# Reshaping a minibinder against ribosomal protein uL22

The target was uL22, a protein of the large ribosomal subunit, from Alphaproteobacteria. Its site was a largely helical surface where a hydrophobic patch lay among lysines and arginines.

Target sequence: MSKDKNPRRVADNEAMAKTRMLRTSPQKLNLVAAMIRGKKVEKALTDLTFSKKRIAGDVKKCLQSAIANAENNHNLDVDELVVAEAWVGKNLVMKRGRPRARGRFGKIVKPFSELTITVRQVEEQA

Starting binder, 83 residues: SYEAYMMLDQARQMAAYARQHGNYEFARQAEEFIRLLEQSVARAEGLGEPSEEQMRDIQEDMEDFEDIHMLLMLPFMDWLAQQ

Computed backbone of the complex, before any changes:
């Protein structure tokens, strides 16, 4: 088990999902992550569903996985979940360009992204 | 592209309105969107005659920004409705 500063401890009222190797750049993905952070999962899903394009779809799938984990593995109430964390990491993948004239030195690196979403059950008063 | 400039104009208006009315979190999100899209437009315009692969990359990039623009506009409209 890793001893990093980001432990795999997920509180009993939380669940997490991670998606690796997303083709969207980390900067663009982080904008979407920031837009859903702190929202009720129902609202976040509704917002993500209005767009059928690639980036919203990728984020929606990851969020749905976190919700399924919360329901199935932690018996949490989906109606009370919020997006507690949404982290974007960089998955660096070296990709060689076509072997042609080397005016630009032909090195092509397309950064891939990793998305981690944590949902948490919010306790209501009384 | 024309659509990119329209998205920039709309995002600038949303950011300015949000900042004027104290919604600084939204304003910062809109401003980061503007910054990233401006960089993307500048790179695309600097290419001269893009290859077919570069054209596909530009199109995919614009589709991503269309997604983000929609996701920015939805909470803005929700916030306006609460005024």
């Amino acid at each position: 088990m890793s001893k990093d500063k980001n432990p795999r401890r997920v509180a009993d009222n939380e669940a997490m999902a991670k998606t690796r190797m997303l083709r969207t750049s980390p900067q663009k993905l982080n904008l979407v992550a920031a837009m859903i952070r702190g929202k009720k999962v129902e609202k976040a899903l509704t917002d993500l569903t209005f767009s059928k394009k690639r980036i919203a779809g990728d984020v929606k799938k990851c969020l749905q996985s976190a919700i399924a984990n919360a329901e199935n593995n932690h018996n949490l109430d989906v109606d009370e979940l919020v997006v507690a964390e949404a982290w974007v990491g960089k998955n660096l993948v070296m990709k060689r360009g076509r072997p042609r004239a080397r005016g630009r030195f032909g090195k092509i690196v397309k950064p891939f992204s990793e998305l981690t979403i944590t949902v948490r059950q919010v306790e209501e008063q009384a | 592209s024309y659509e990119a400039y329209m998205m920039l104009d709309q995002a600038r208006q949303m950011a300015a309105y949000a900042r004027q009315h104290g919604n600084y979190e939204f304003a910062r999100q809109a401003e980061e969107f503007i910054r990233l899209l401006e960089q993307s437009v500048a790179r695309a315009e600097g290419l001269g005659e893009p290859s077919e692969e570069q054209m596909r990359d530009i199109q995919e990039d614009m589709e991503d920004f269309e997604d983000i623009h929609m996701l920015l506009m939805l909470p803005f409209m929700d916030w306006l409705a609460q005024q």

The binder met the site mainly through its third helix, with help from its second. All structures and effects on binding were computed with a model, and none was measured. Each design was compared with the reference, the best design up to that point, and its changes were carried forward only if it became the new reference.

## The third helix along target residues 47 to 56

The first design changed E to M at position 66, where the glutamate had formed a salt bridge with target K53. It scored far below the reference, and the model could not place it reliably. Methionine has no charge, so the lost pairing was the likely cause.

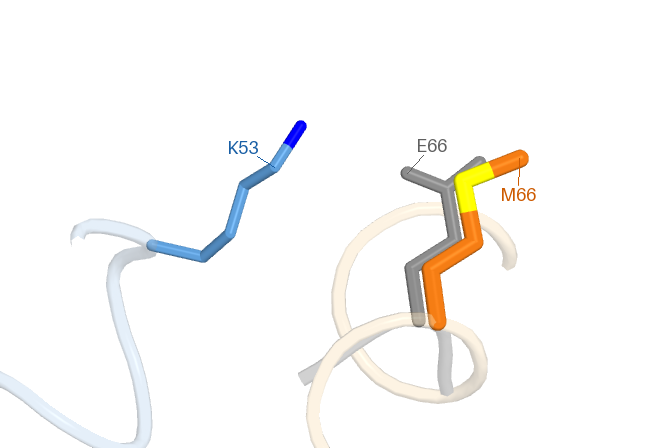
E to M at position 66 near target K53, with the old side chain gray, the new one orange and the target blue. These views use one predicted model apiece and draw its polar contacts as dashes; some don't hold up in repeat predictions, and the text doesn't count them.

Next came L to Q at position 74, whose leucine had rested against target D47 and F50. This design also fell far below the reference, with no dependable binding mode. A long, flexible side chain ending in an amide probably suited that aromatic ring poorly.

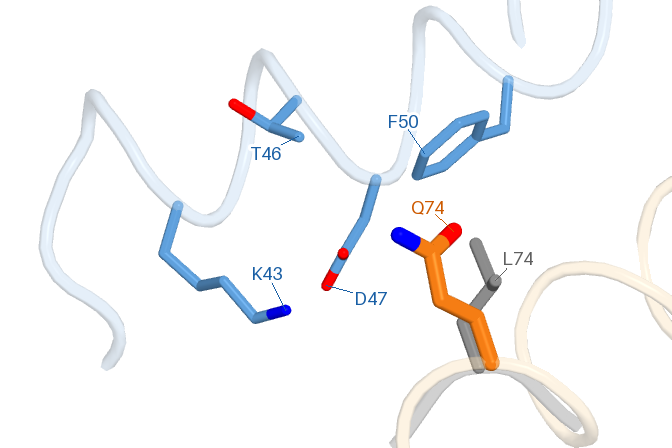
L to Q at position 74, with target K43, T46, D47 and F50.

The third design repeated that change and added D to E at position 67. The aspartate had hydrogen-bonded to target S51 and the backbone of R54, I55 and A56, while touching K53 and I55. The pair scored far below the reference and gave no trustworthy complex. Since the glutamine had caused a large drop alone, the glutamate's effect remained unknown.

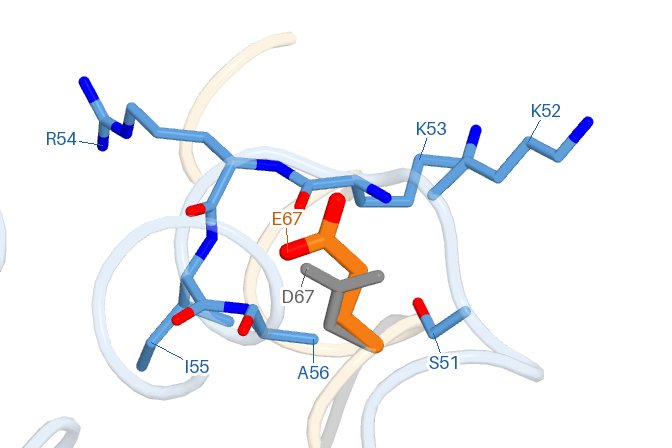
D to E at position 67, beside target S51 through A56.

Four changes followed: L to Q at position 36, Q to Y at position 54, E to W at position 60 and L to F at position 74. Binder L36 had touched target Q27 and L31, binder E60 had paired with target R23 and R54, and binder L74 had met target D47 and F50. Position 54 had no steady partner. The result was far below the reference, its placement uncertain. Lost salt bridges or added bulk could have been responsible.

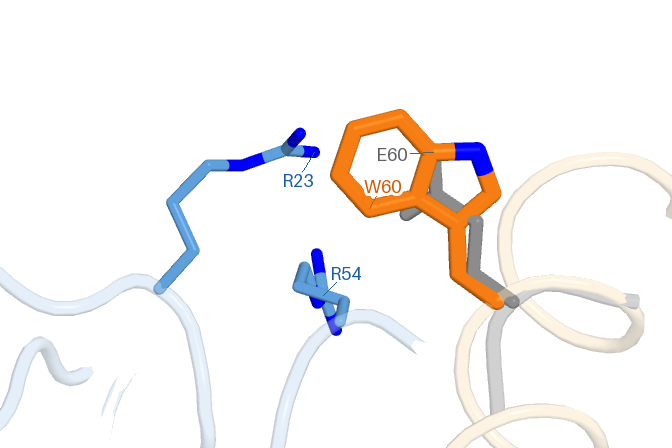
E to W at position 60, with target R23 and R54.

## The hydrophobic patch around target L31 and M35

The fifth design combined L to F at position 71 with P to D at position 75. The leucine had nestled among target V32, D47 and L48, and the proline had grazed target K39. It scored far below the reference, and no reliable arrangement emerged. The ring may have crowded a snug site, or the aspartate may have been unwelcome near target D47.

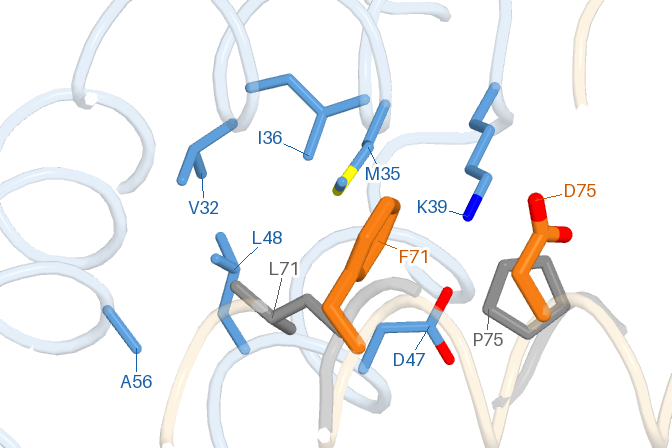
L to F at position 71 and P to D at position 75, with target V32, M35, K39, D47 and L48.

The sixth changed F to W at position 65, which had lain against target K28, and P to I at position 75, at the fringe of target K39. It scored far above the reference and replaced it. The tryptophan reached target L31 as well as K28, while the new isoleucine and binder I68 both met target M35. Broader burial of nonpolar surface probably helped, though neither change was tested alone.

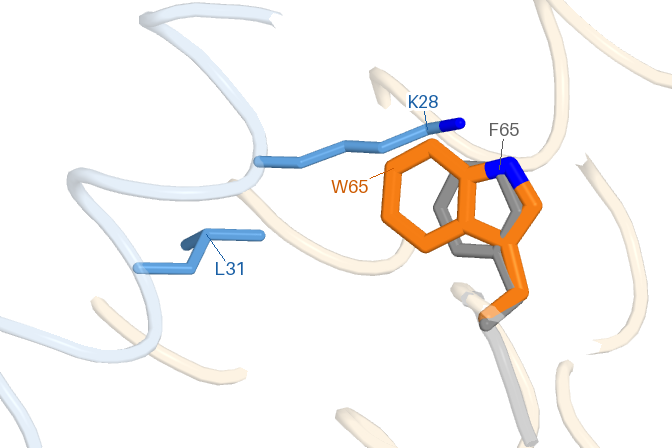
F to W at position 65, with target K28 and L31.

The next design carried Q to I at position 29, D to T at position 61, E to K at position 63 and D to Y at position 78. The glutamine had brushed target L31, A34 and M35. The aspartates had formed salt bridges with target K28 and K43, respectively, and the glutamate had touched target K53. This set scored below the reference. The isoleucine settled against target A34 and M35, but both salt bridges and the contact at position 63 vanished. Binder I68 also lost target M35, and binder L71 lost target D47. Removing acids opposite a basic surface likely outweighed the new packing.

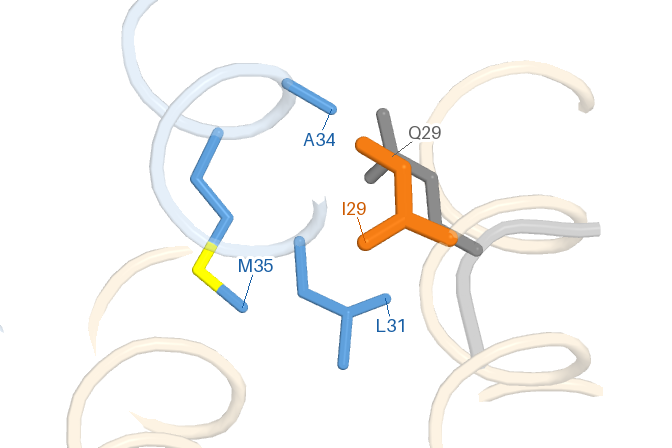
Q to I at position 29, with target L31, A34 and M35.

The eighth design changed F to I at position 33, R to L at position 35, I to F at position 68 and I to S at position 75. The first two residues had only skimmed target L31 and Q27, respectively. Binder I68 had sat among target K28, L31, M35 and I55, and binder I75 against target M35. The design landed far below the reference. Positions 33 and 71 gained target M35, but positions 68 and 75 lost it, and the new phenylalanine reached target V32. The new leucine had no steady partner, and binder M70 left target F50. The original isoleucines may simply have fitted the patch better.

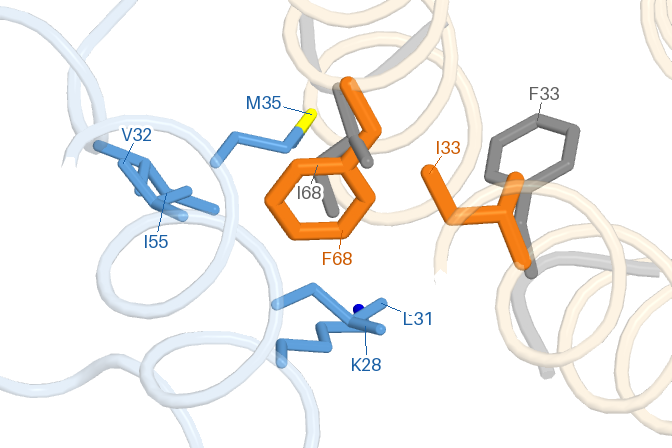
I to F at position 68 and F to I at position 33, with target K28, L31, V32, M35 and I55.

Another design paired I to Y at position 68, in that same cluster, with W to E at position 65, which had covered target K28 and L31. It scored far below the reference and could not be positioned with confidence. Both changes brought polar groups to a mostly nonpolar surface, a plausible cost.

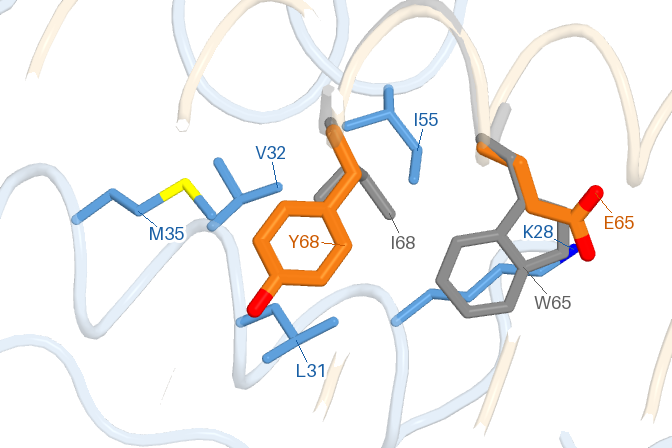
I to Y at position 68 and W to E at position 65, with target K28, L31, V32, M35 and I55.

The tenth changed L to F at position 36, D to P at position 61, L to I at position 71 and L to D at position 74. On the target, the old residues had respectively met Q27 and L31; K28; V32, D47 and L48; and D47 and F50. It came out far below the reference, without a credible placement. Proline may have disturbed the helix, and target D47 may have repelled the aspartate.

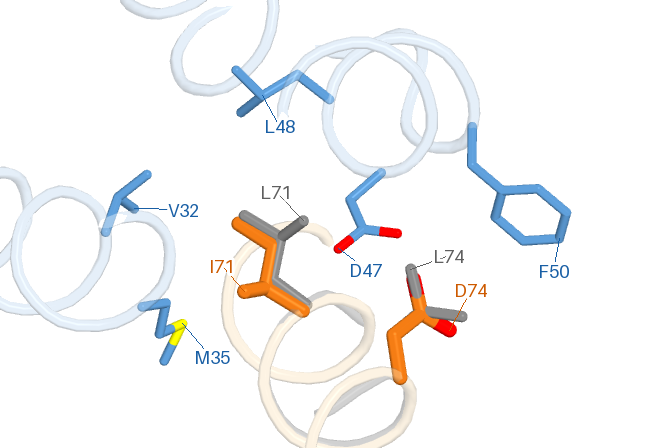
L to I at position 71 and L to D at position 74, with target V32, M35, D47, L48 and F50.

## The edges near target F50 and A34

A single change followed, M to K at position 70, where methionine had leaned on target F50. It scored about level with the reference and was not kept. The lysine lay against target S51 instead, apparently an even trade.

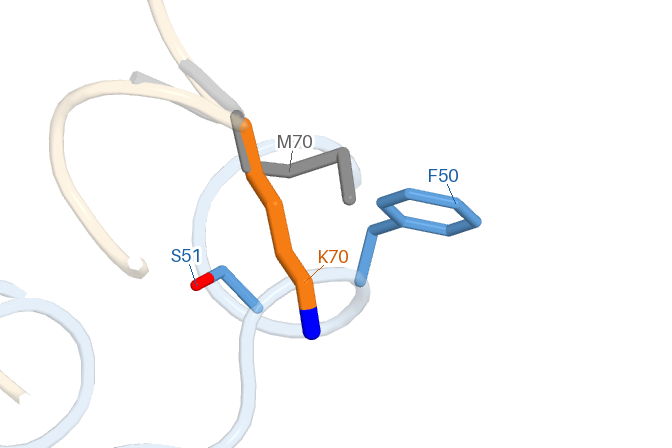
M to K at position 70, with target F50 and S51.

The twelfth design joined that change to Q to W at position 29, L to I at position 74 and F to Y at position 76. The glutamine had lightly touched target L31, A34 and M35, the leucine had met target D47 and F50, and the phenylalanine had no lasting contact. Scoring above the reference, this design took its place. The tryptophan covered target A34 and M35, the lysine again met target S51, the isoleucine kept the leucine's partners, and the tyrosine stayed free. Target M35 exchanged binder I68 for L71. The tryptophan's packing was a plausible contributor, but it was not isolated.

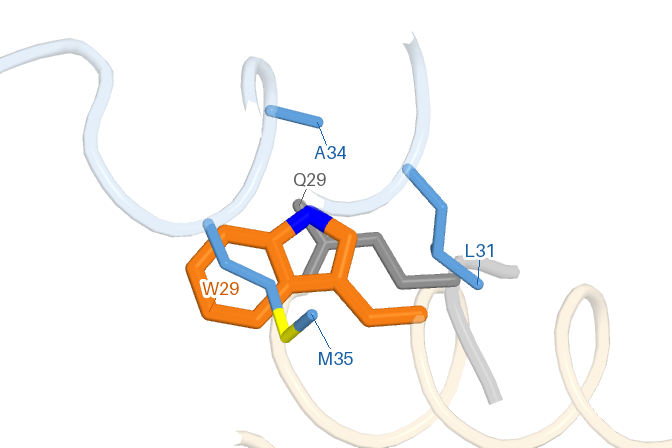
Q to W at position 29, with target L31, A34 and M35.

Then came D to S at position 9, G to A at position 46, R to E at position 56 and I to T at position 74. Only the isoleucine had steadily touched the target, at D47 and F50. The design roughly tied with the reference, which stayed. Threonine held both contacts, suggesting that a compact, branched side chain could serve here even with a hydroxyl.

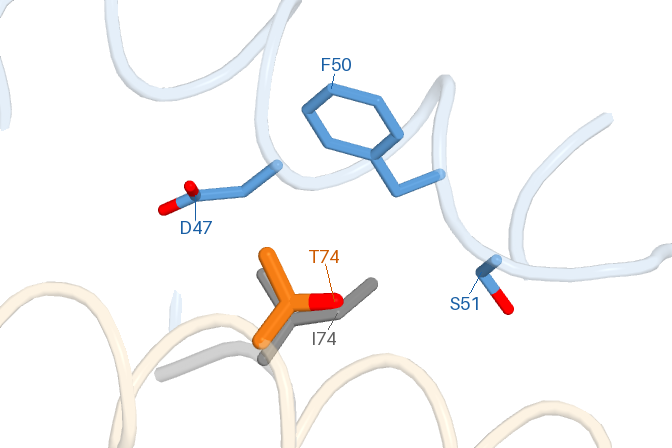
I to T at position 74, with target D47, F50 and S51.

The fourteenth changed K to D at position 70, where lysine had rested on target S51. It scored above the reference and was carried forward. The aspartate hydrogen-bonded to target S51 and touched K53. Binder I74 gained target S51 and binder I75 gained target D47, while binder D67 gave up its bonds to target S51 and A56. A short hydrogen-bond acceptor with a negative charge probably suited this basic loop.

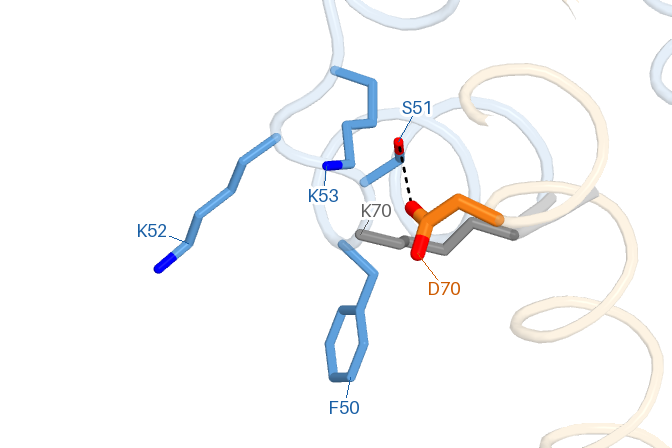
K to D at position 70, with target F50 through K53.

The next design changed D to P at position 70, the partner of target S51 and K53, and I to V at position 74, which had touched target F50 and S51. It dropped far below the reference. The binder shifted, the proline made no steady contact, the valine kept only target F50, and binder I75 lost target D47. A missing hydrogen bond and a distorted helix were likely causes, although valine may have contributed.

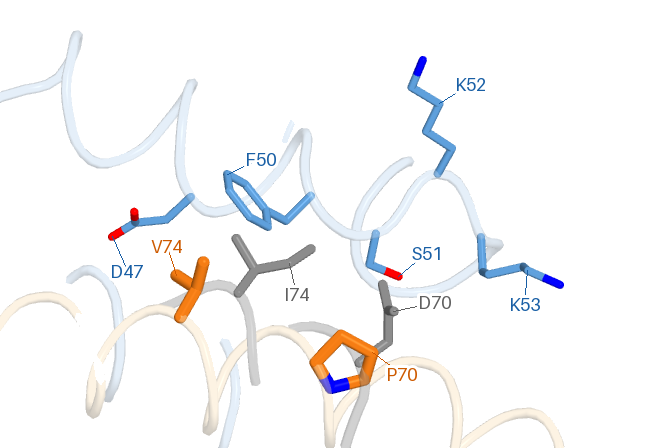
I to V at position 74 and D to P at position 70, with target D47 and F50 through K53.

## The surface around target K28

The sixteenth design changed E to M at position 53, D to K at position 64, W to Q at position 65 and D to Q at position 67. Binder E53 had paired with target K95, and binder D64 with target K28 and R54. The tryptophan had lain on target K28, and binder D67 had bonded to the backbone of target R54 and I55. The design scored far below the reference, leaving the complex unresolved. Removing these acids and setting a lysine among positive charges probably spoiled the electrostatic match.

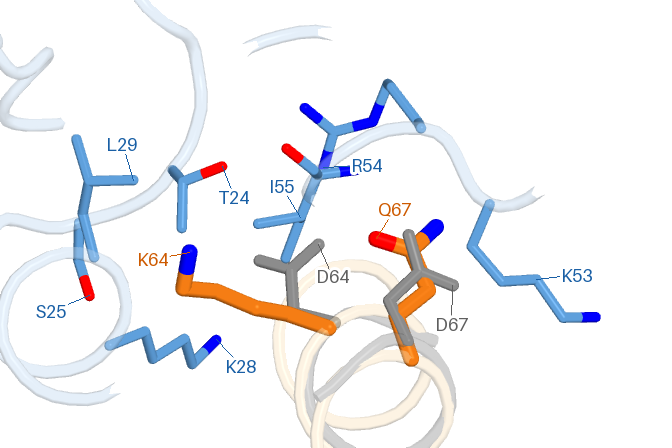
D to Q at position 67 and D to K at position 64, with target K28, K53, R54 and I55.

The seventeenth changed W to D at position 65 and L to Y at position 72, which had contacted target K28 and M35, respectively. It too scored far below the reference, with no convincing placement. Lost nonpolar packing may have cost more than an acid near target K28 could repay, or the tyrosine may have been too bulky.

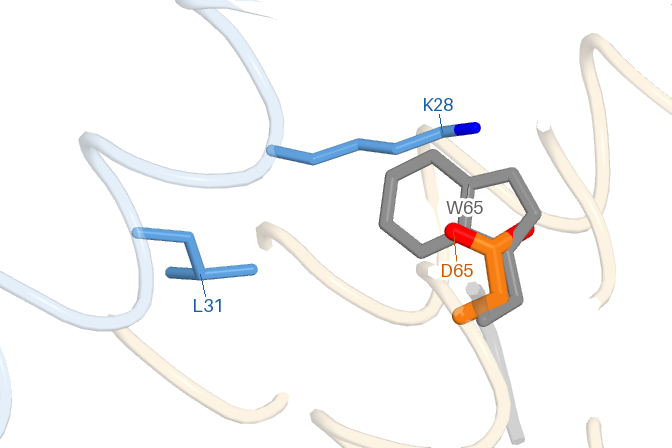
W to D at position 65, with target K28 and L31.

## The whole interface

The best design was the fourteenth, which scored far above the start and had a confidently predicted interface. It carried the new residues W29, W65, D70, I74, I75 and Y76.

Final binder: SYEAYMMLDQARQMAAYARQHGNYEFARWAEEFIRLLEQSVARAEGLGEPSEEQMRDIQEDMEDWEDIHDLLMIIYMDWLAQQ

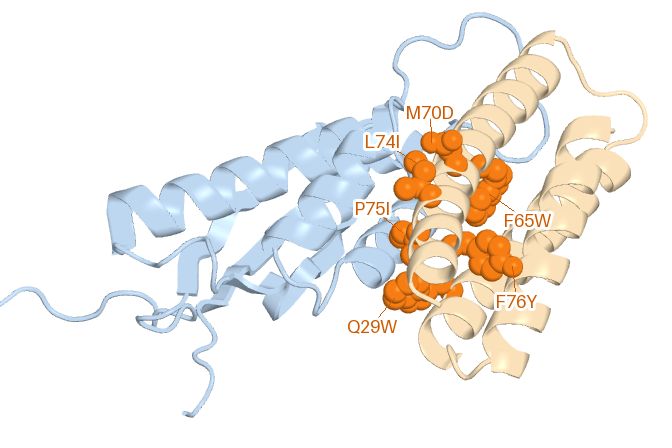
The final complex, with the target pale blue, the binder pale orange and side chains that differ from the start as orange spheres.

The predictions favored a nonpolar center on the binder: I68, L71, L72 and I75 over target L31, V32 and M35, flanked by tryptophans at positions 29 and 65. Position 74, against target F50, accepted leucine, isoleucine or threonine.

Around that center they favored acids. Binder D61 and D64 faced target K28, binder D67 and D70 hydrogen-bonded along target S51 to I55, and binder E53, E60 and D78 paired with target K95, K110 and K43. Binder E66 mattered at the start, although its salt bridge was not among the final contacts.

The clearest things to avoid were methionine at position 66 and glutamine at position 74, each tested alone. Combined changes also argued against stripping away interface acids, placing acids at position 65, aromatic rings at positions 68, 71 or 72, or proline at positions 61 or 70.